# Shaping a minibinder against Pseudovibrio DNA primase

The target is DNA primase from Pseudovibrio, possibly a single domain of it.

Target sequence: MRRRFKPKPRIAFQRVARSALLHGDAICRQWLPGGKLSGSEYSVKNPRRMDRRAGSFKINIDTGLWCDFATGEGGRDFISLGAYLFSLSQKQAACNLADMIGVDAYE

The starting binder, 83 residues long: DALRVLRELSKRIYASGAERLDRVFQREFMRFREDVQFTDDPDVIRRHAEKLLRLVHAQLNPREKRLFERLVEEAREFVRRNQ

Modelled complex:
């Protein structure tokens, strides 16, 4: 009568994204070298396209919010930024980010 | 969708080459993103988007205002047609 159920491991997206905020400056410098930090705002050319204007790609290092003003693309956290920059799924990006910052990606 | 309009507007402002308008818009848009980052309520998002548009408009000279108004209209039309 009793059924055994083993849930598959789930990616701890919120915990990984939150943990990444402790490393926002370092993540931006590693992923997007050559940017300029002013307060919380990291400004850089977008490496995914031919960007003729410095500062058209902006990341808030305290929140992980990012935006490309030339295209209107953007995201809410460092997981989505990594997914965008490296053409990864959200799951792959979360795992790669977790490895980079030294945390467990799973619940 | 208010966010879709703002994203299209950002693209059009960038393409226009109006550099001061673009700088003003970018600053206000980042503030908007921070203000709505924890809500999914479309009415709250719309109200913040309207505030953004007013704040940008208020900082522009007359020539920039005319361009901005045209680009806002174009962005709204685009989103409406592509729903």
């Amino acid at each position: 009568m009793r059924r055994r159920f083993k849930p598959k491991p789930r990616i701890a997206f919120q915990r990984v994204a939150r943990s990444a905020l402790l490393h926002g400056d370092a993540i931006c410098r590693q992923w997007l070298p050559g940017g300029k930090l002013s307060g919380s705002e990291y400004s850089v050319k977008n490496p995914r396209r031919m960007d003729r204007r410095a500062g058209s790609f902006k990341i808030n290092i305290d929140t992980g919010l990012w935006c490309d003003f030339a295209t209107g693309e953007g995201g809410r956290d460092f997981i989505s930024l990594g997914a965008y920059l490296f053409s990864l799924s959200q799951k792959q990006a979360a795992c790669n980010l977790a490895d980079m910052i030294g945390v467990d990606a799973y619940e | 969708d208010a966010l879709r309009v703002l994203r299209e507007l950002s693209k059009r402002i960038y393409a226009s080459g109006a550099e001061r308008l673009d700088r003003v818009f970018q600053r206000e848009f980042m503030r908007f993103r921070e203000d709505v980052q924890f809500t999914d309520d479309p009415d709250v998002i719309r109200r913040h988007a309207e505030k953004l548009l007013r704040l940008v408009h208020a900082q522009l000279n007359p020539r920039e205002k005319r361009l901005f108004e045209r680009l806002v209209e174009e962005a709204r039309e685009f989103v409406r047609r592509n729903q």

The site spans several strands and loops of the target. Leu65, Cys67, Phe69 and Ala70 offer nonpolar surface, while Arg53, Lys58, Asn60 and Arg76 offer charged or polar groups. The binder faces them with its first two helices and a loop. All structures and binding outcomes here are computed predictions, not laboratory measurements.

Each trial changes the current lead, the best binder so far, beginning with the starting design.

## Around target Arg53 and Phe69

Binder Tyr14, in helix 1, rests against target Arg53 and Ala70. Could Tyr14Phe cost the binder some of its grip? No, the predicted grip stays about the same, and the change is not kept. Phe14 retains both contacts, adds target Ser56 and Phe69, and makes a backbone hydrogen bond to Arg53. The hydroxyl appears dispensable.

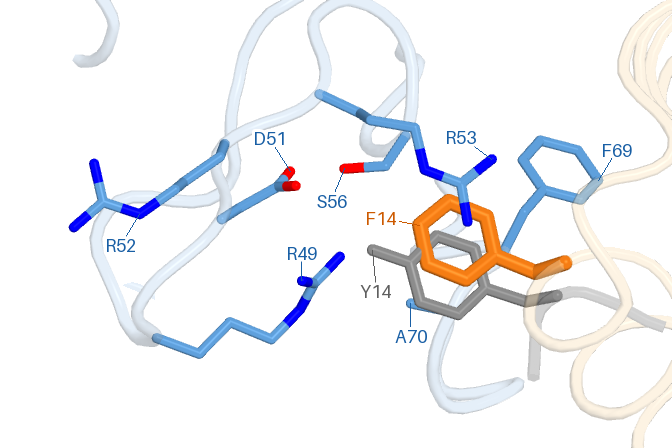
Tyr14Phe, with the old side chain in gray, the new one in orange, and target residues including Arg53, Ser56, Phe69 and Ala70 in blue. Only one of the repeated predictions is pictured each time, with dashes for its possible hydrogen bonds; some don't hold up in repeat predictions, and the text doesn't count them.

Binder Asp22, in helix 2, forms a salt bridge with target Arg53. Is the design a worse binder after Asp22Gln? No, it is predicted to bind about the same, and the lead stands. Gln22 hydrogen-bonds to Arg53, suggesting that a neutral polar partner is enough.

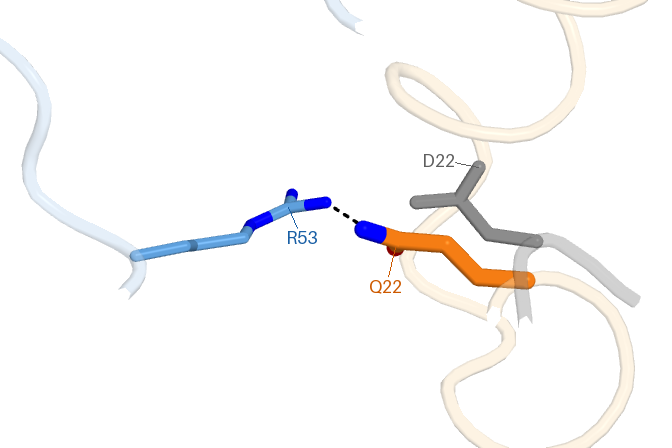
Asp22Gln beside target Arg53.

Binder Phe29, in helix 2, lies against target Cys67 and Phe69. Is Asp22Ile/Phe29Trp, which also replaces the acid paired with target Arg53, an improvement or a regression? A predicted regression, so it is dropped. The variant cannot be placed reliably on the target. Losing a polar partner or enlarging the ring could be responsible, but the trial does not separate them.

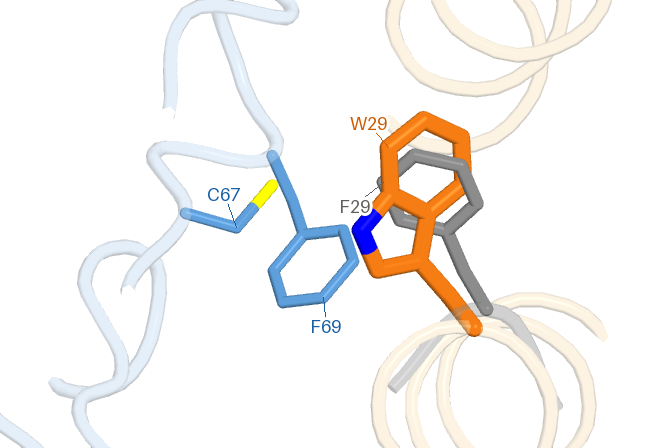
Phe29Trp with target Cys67 and Phe69.

Binder Gln26, in helix 2, touches target Lys58 and Phe69. Could Gln26Trp weaken the binder's hold? Yes, the predicted hold loosens greatly, and glutamine stays. No dependable bound arrangement emerges, perhaps because the bulky indole does not fit where a slender side chain does.

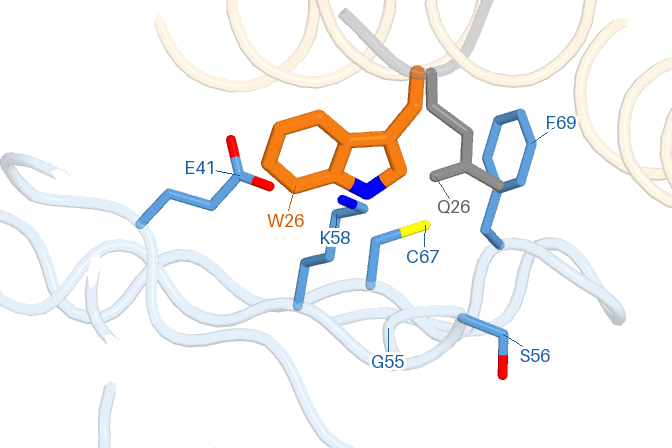
Gln26Trp among target Ser56, Lys58, Cys67 and Phe69.

Phe29Arg replaces the binder ring that meets target Cys67 and Phe69. Does this make a worse binder than the current lead? Yes, it is predicted to bind far worse and is discarded. Its contacts are uncertain, but burying a charge against nonpolar surface is probably costly.

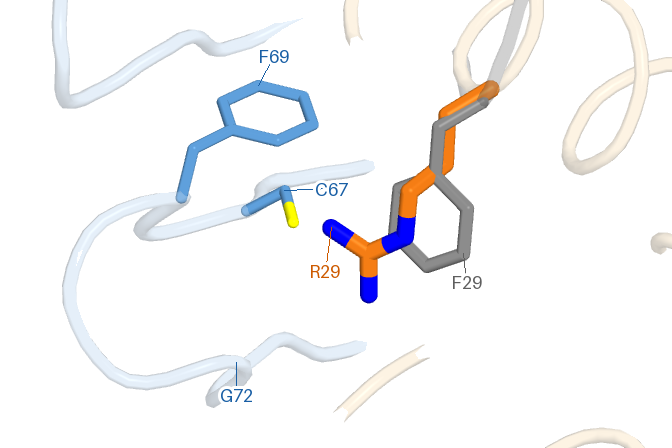
Phe29Arg, overlaid on the earlier design's pose, with target Cys67, Phe69 and Gly72.

Tyr14Gln/Gln26Met alters both the binder ring beside target Arg53 and Ala70 and the glutamine beside target Lys58 and Phe69. Does binding improve or regress? It regresses sharply in the prediction, and neither change is kept. The binding geometry is unresolved. Loss of the ring's flat surface is a plausible cause, though either change could contribute.

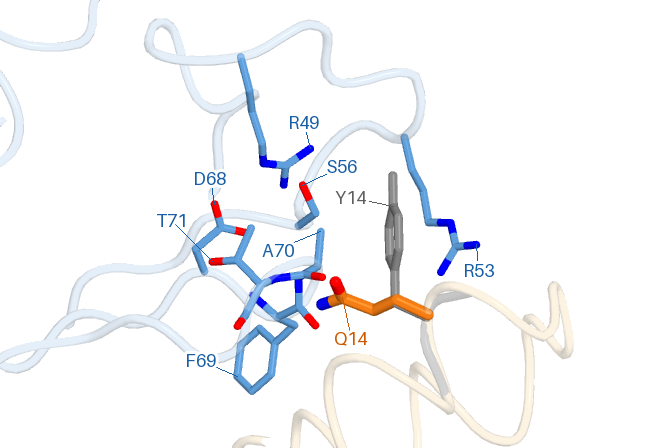
Tyr14Gln, overlaid on the earlier design's pose, near target Arg53, Phe69 and Ala70.

## Along target Leu65, Cys67 and Phe69

Binder Ser10, in helix 1, hydrogen-bonds to the backbone of target Phe69. Could Ser10Met cost the binder some grip? No, the predicted grip tightens greatly, and this variant becomes the current lead. Met10 gives up the hydrogen bond and settles against target Cys67 and Phe69. Covering this nonpolar patch is probably worth more than the polar bond it replaces.

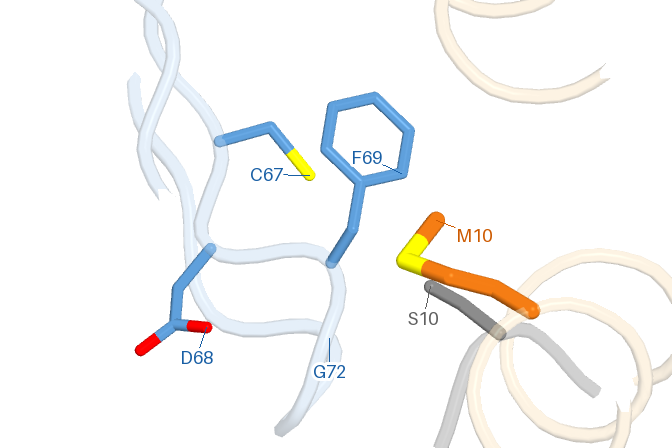
Ser10Met with target Cys67, Asp68, Phe69 and Gly72.

Binder Met10 now covers target Cys67 and Phe69. Is the design a worse binder after Met10Tyr? Yes, predicted binding is far worse, so methionine stays. The variant has no trustworthy placement, and a rigid ring may be unable to follow a surface that flexible methionine fits.

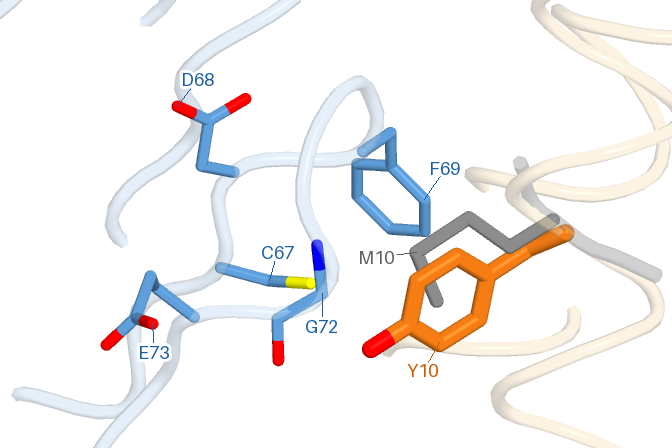
Met10Tyr near target Cys67, Phe69, Gly72 and Glu73.

In the current lead, binder Phe29 leans on target Phe69. Is Phe29Leu a step forward or back for binding? A large predicted step back, and it is not kept. The new contacts cannot be read with confidence. Since leucine is also nonpolar, the position seems to need the ring's reach or shape as well.

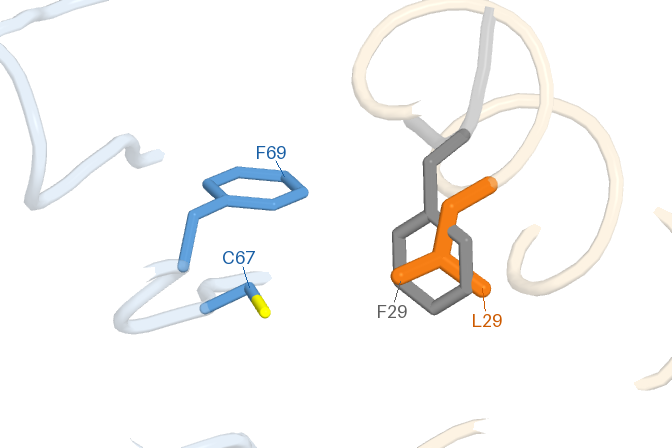
Phe29Leu beside target Cys67 and Phe69.

Met10Arg exchanges the binder side chain lying on target Cys67 and Phe69 for another long, flexible one. Could that loosen the grip? Yes, the computed grip loosens greatly, and the lead is unchanged. The complex is too uncertain to inspect, but flexibility apparently cannot make up for a charge on this nonpolar patch.

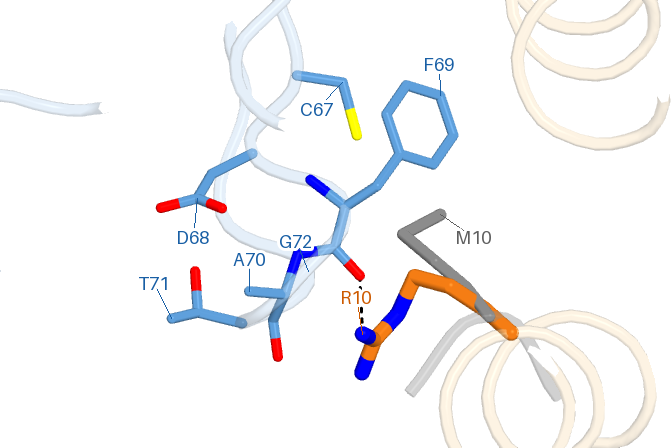
Met10Arg among target Cys67, Asp68, Phe69 and Ala70.

In the current lead, binder Tyr14 touches target Arg53 and Ala70, and binder Gln26 touches target Phe69 and hydrogen-bonds to Lys58. Is Tyr14Glu/Gln26Ile an improvement or a regression? A large predicted regression, so both changes are dropped. No clear binding mode is found. The pair removes an aromatic ring and a hydrogen-bonding amide, and either loss might matter.

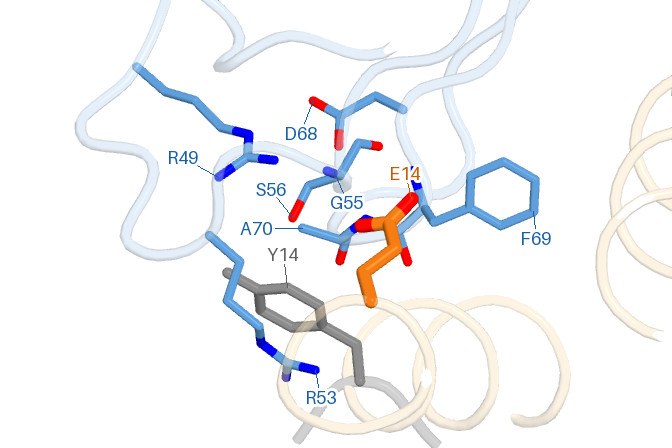
Tyr14Glu, overlaid on the earlier design's pose, with target Arg53, Ser56, Phe69 and Ala70.

Binder Gln37, in the loop after helix 2, sits against target Leu65. Could Gln37Leu cost the binder some of its hold? Yes, the modelled hold is far weaker, and glutamine stays. Leucine might seem a natural partner for Leu65, and there are no reliable contacts to explain the result. Glutamine's polar tip or unbranched stem may be needed.

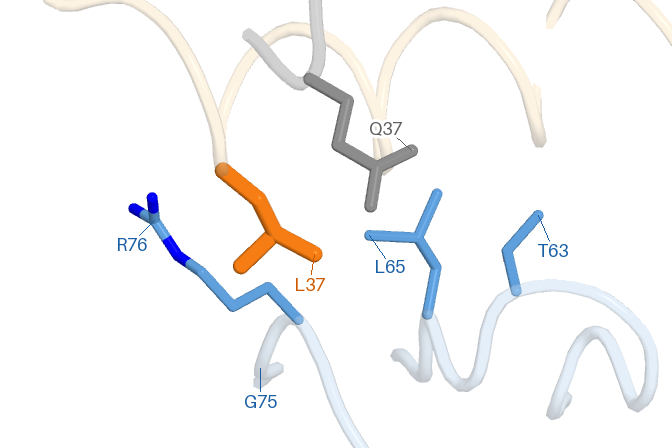
Gln37Leu, overlaid on the earlier design's pose, with target Thr63, Leu65, Gly75 and Arg76.

Met10Phe puts a nonpolar ring where the binder's methionine meets target Cys67 and Phe69. Does it bind worse than the current lead? Yes, far worse by prediction, and it is set aside. Its position on the target is uncertain. Together with the tyrosine result, this points to the ring's bulk or rigidity as the problem, more than any hydroxyl.

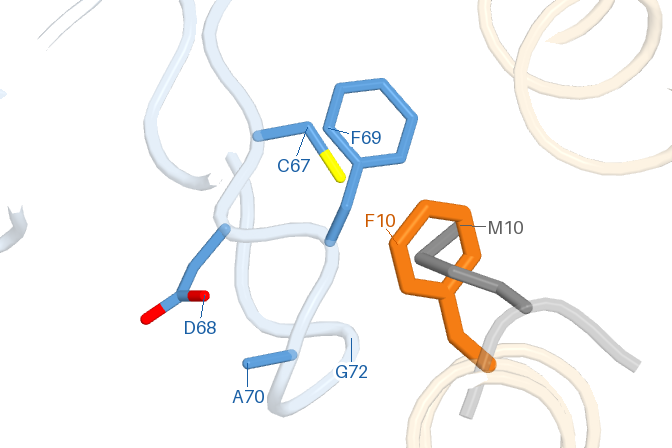
Met10Phe near target Cys67, Phe69, Ala70 and Gly72.

## The binder face opposite target Arg53

Binder Tyr14 lies against target Arg53 and Ala70, with a backbone hydrogen bond to Arg53. Is Tyr14Asp a gain or a loss for binding? A large predicted loss, so tyrosine stays. Asp14 forms a salt bridge with Arg53 and still touches Ala70, but binder Gln26 loses its hydrogen bond to target Lys58, and binder Met30 loses contact with target Leu65. A charge pair seems a poor substitute for the broad ring that tyrosine and phenylalanine share.

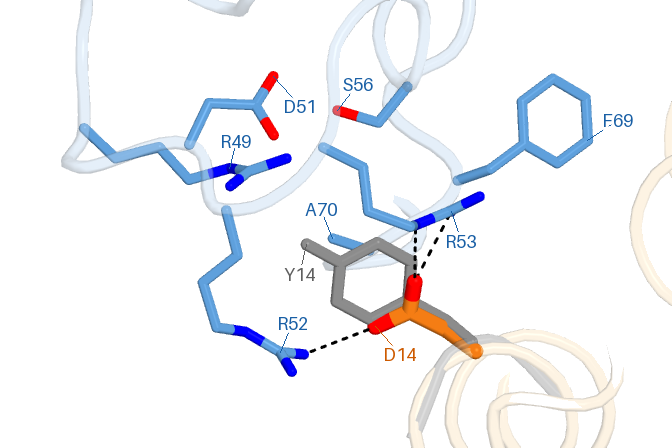
Tyr14Asp with target Arg53, Ser56, Phe69 and Ala70.

In helix 2, binder Glu19 only grazes target Arg53, while binder Asp22 forms a salt bridge with it. Could Glu19Arg/Asp22Glu weaken the grip? No, the predicted grip tightens, and both changes join Met10 in the current lead. Glu22 keeps the salt bridge, while Arg19 brings a like charge close to Arg53. Elsewhere, binder Tyr14 gains contact with target Phe69 and binder Asp40 pairs with target Arg76, while the links from binder Gln26 to target Lys58 and binder Met30 to target Leu65 disappear. The longer acid may let the binder settle differently, but the contacts give no clear explanation, and neither change can be credited alone.

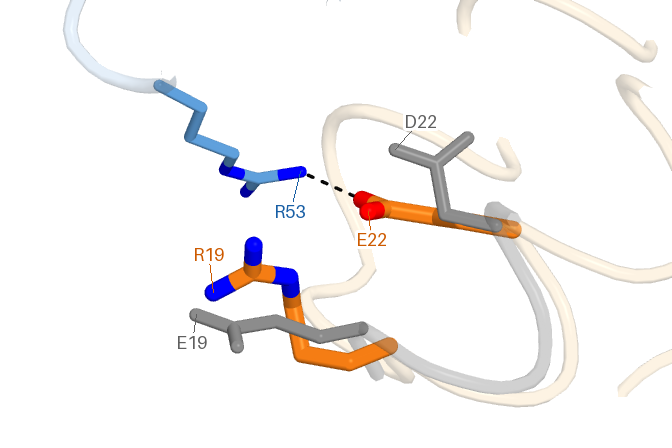
Glu19Arg/Asp22Glu beside target Arg53.

## The binder's loops and the end of helix 2

Binder Asn61 sits in a loop with no consistent target contact. Is the design a worse binder after Asn61Asp? No, it is expected to bind about the same, and the change is not kept. Binder Tyr14 picks up a contact with target Ser56, but Asp61 also fails to engage the target, which probably explains the similar result.

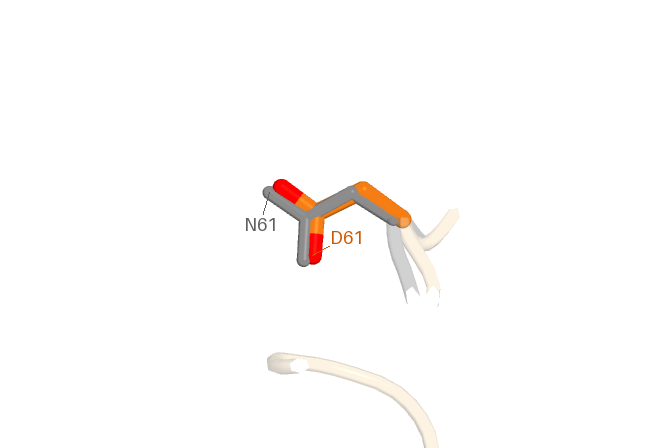
Asn61Asp, with no target residue near enough to be drawn.

Binder Arg33, in helix 2, touches target Leu65 and hydrogen-bonds to the backbone of target Trp66 and Gly75. Is Arg33Met an improvement or a regression? A predicted improvement, and it becomes the current lead. Met33 loses those hydrogen bonds but stays against Leu65. Binder Gln37 gains hydrogen bonds to the backbone of target Thr63 and Arg76, and binder Tyr14 reaches target Ser56. An uncharged chain may suit Leu65 better and let the neighbouring binder loop settle in.

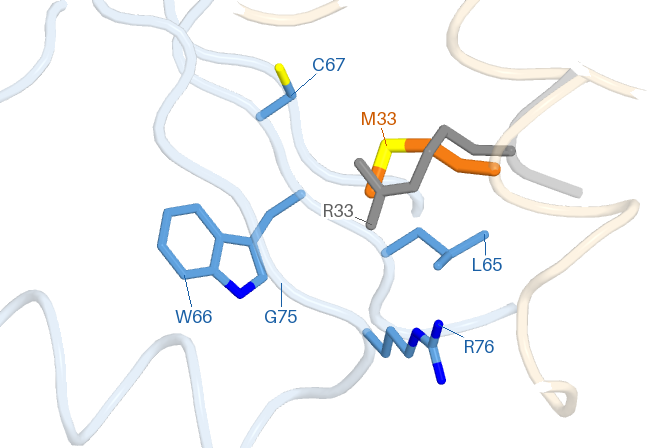
Arg33Met with target Leu65, Trp66, Gly75 and Arg76.

Binder Asp40, in a loop, forms a salt bridge with target Arg76. Could Asp40Asn cost the binder some grip? No, the computed grip stays much as before, and the lead keeps aspartate. Asn40 hydrogen-bonds to Arg76, so a neutral polar contact again appears sufficient.

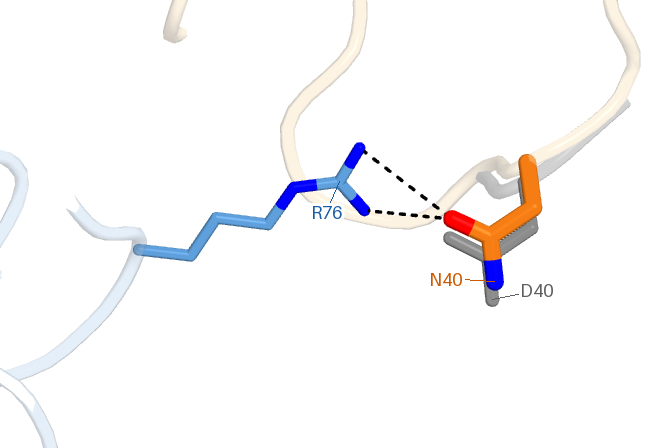
Asp40Asn beside target Arg76.

## The whole interface

The best design overall carries Ser10Met/Glu19Arg/Asp22Glu/Arg33Met. It is predicted to bind far better than the start, and its interface is modelled with confidence.

Final sequence: DALRVLRELMKRIYASGARRLERVFQREFMRFMEDVQFTDDPDVIRRHAEKLLRLVHAQLNPREKRLFERLVEEAREFVRRNQ

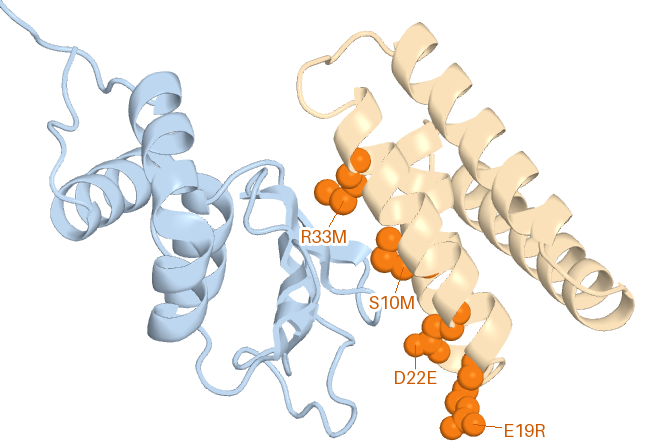
The final complex, with the target in pale blue, the binder in pale orange, and side chains that differ from the start as orange spheres.

The predictions favor closely fitted nonpolar cover over target Cys67 and Phe69. That means methionine at binder position 10, where serine, arginine, phenylalanine and tyrosine all fare far worse, and phenylalanine at position 29, where leucine and arginine do. Beside target Leu65, they favor methionine over arginine at binder position 33, but glutamine over leucine at 37, where the amide can reach the target backbone.

Near target Arg53 and Ala70, they favor tyrosine or phenylalanine at binder position 14. Binder Gln26 is best retained, although only tryptophan is tested there alone. Binder positions 22 and 40 meet target Arg53 and Arg76, and an acid or a neutral amide serves about equally at each. Binder Arg19 and Glu22 are supported only as a pair.

The changes to avoid, by these predictions, are charges on the nonpolar patch, bulky rings at binder positions 10 and 26, and loss of the rings at 14 and 29, even when the replacement offers a salt bridge or remains nonpolar.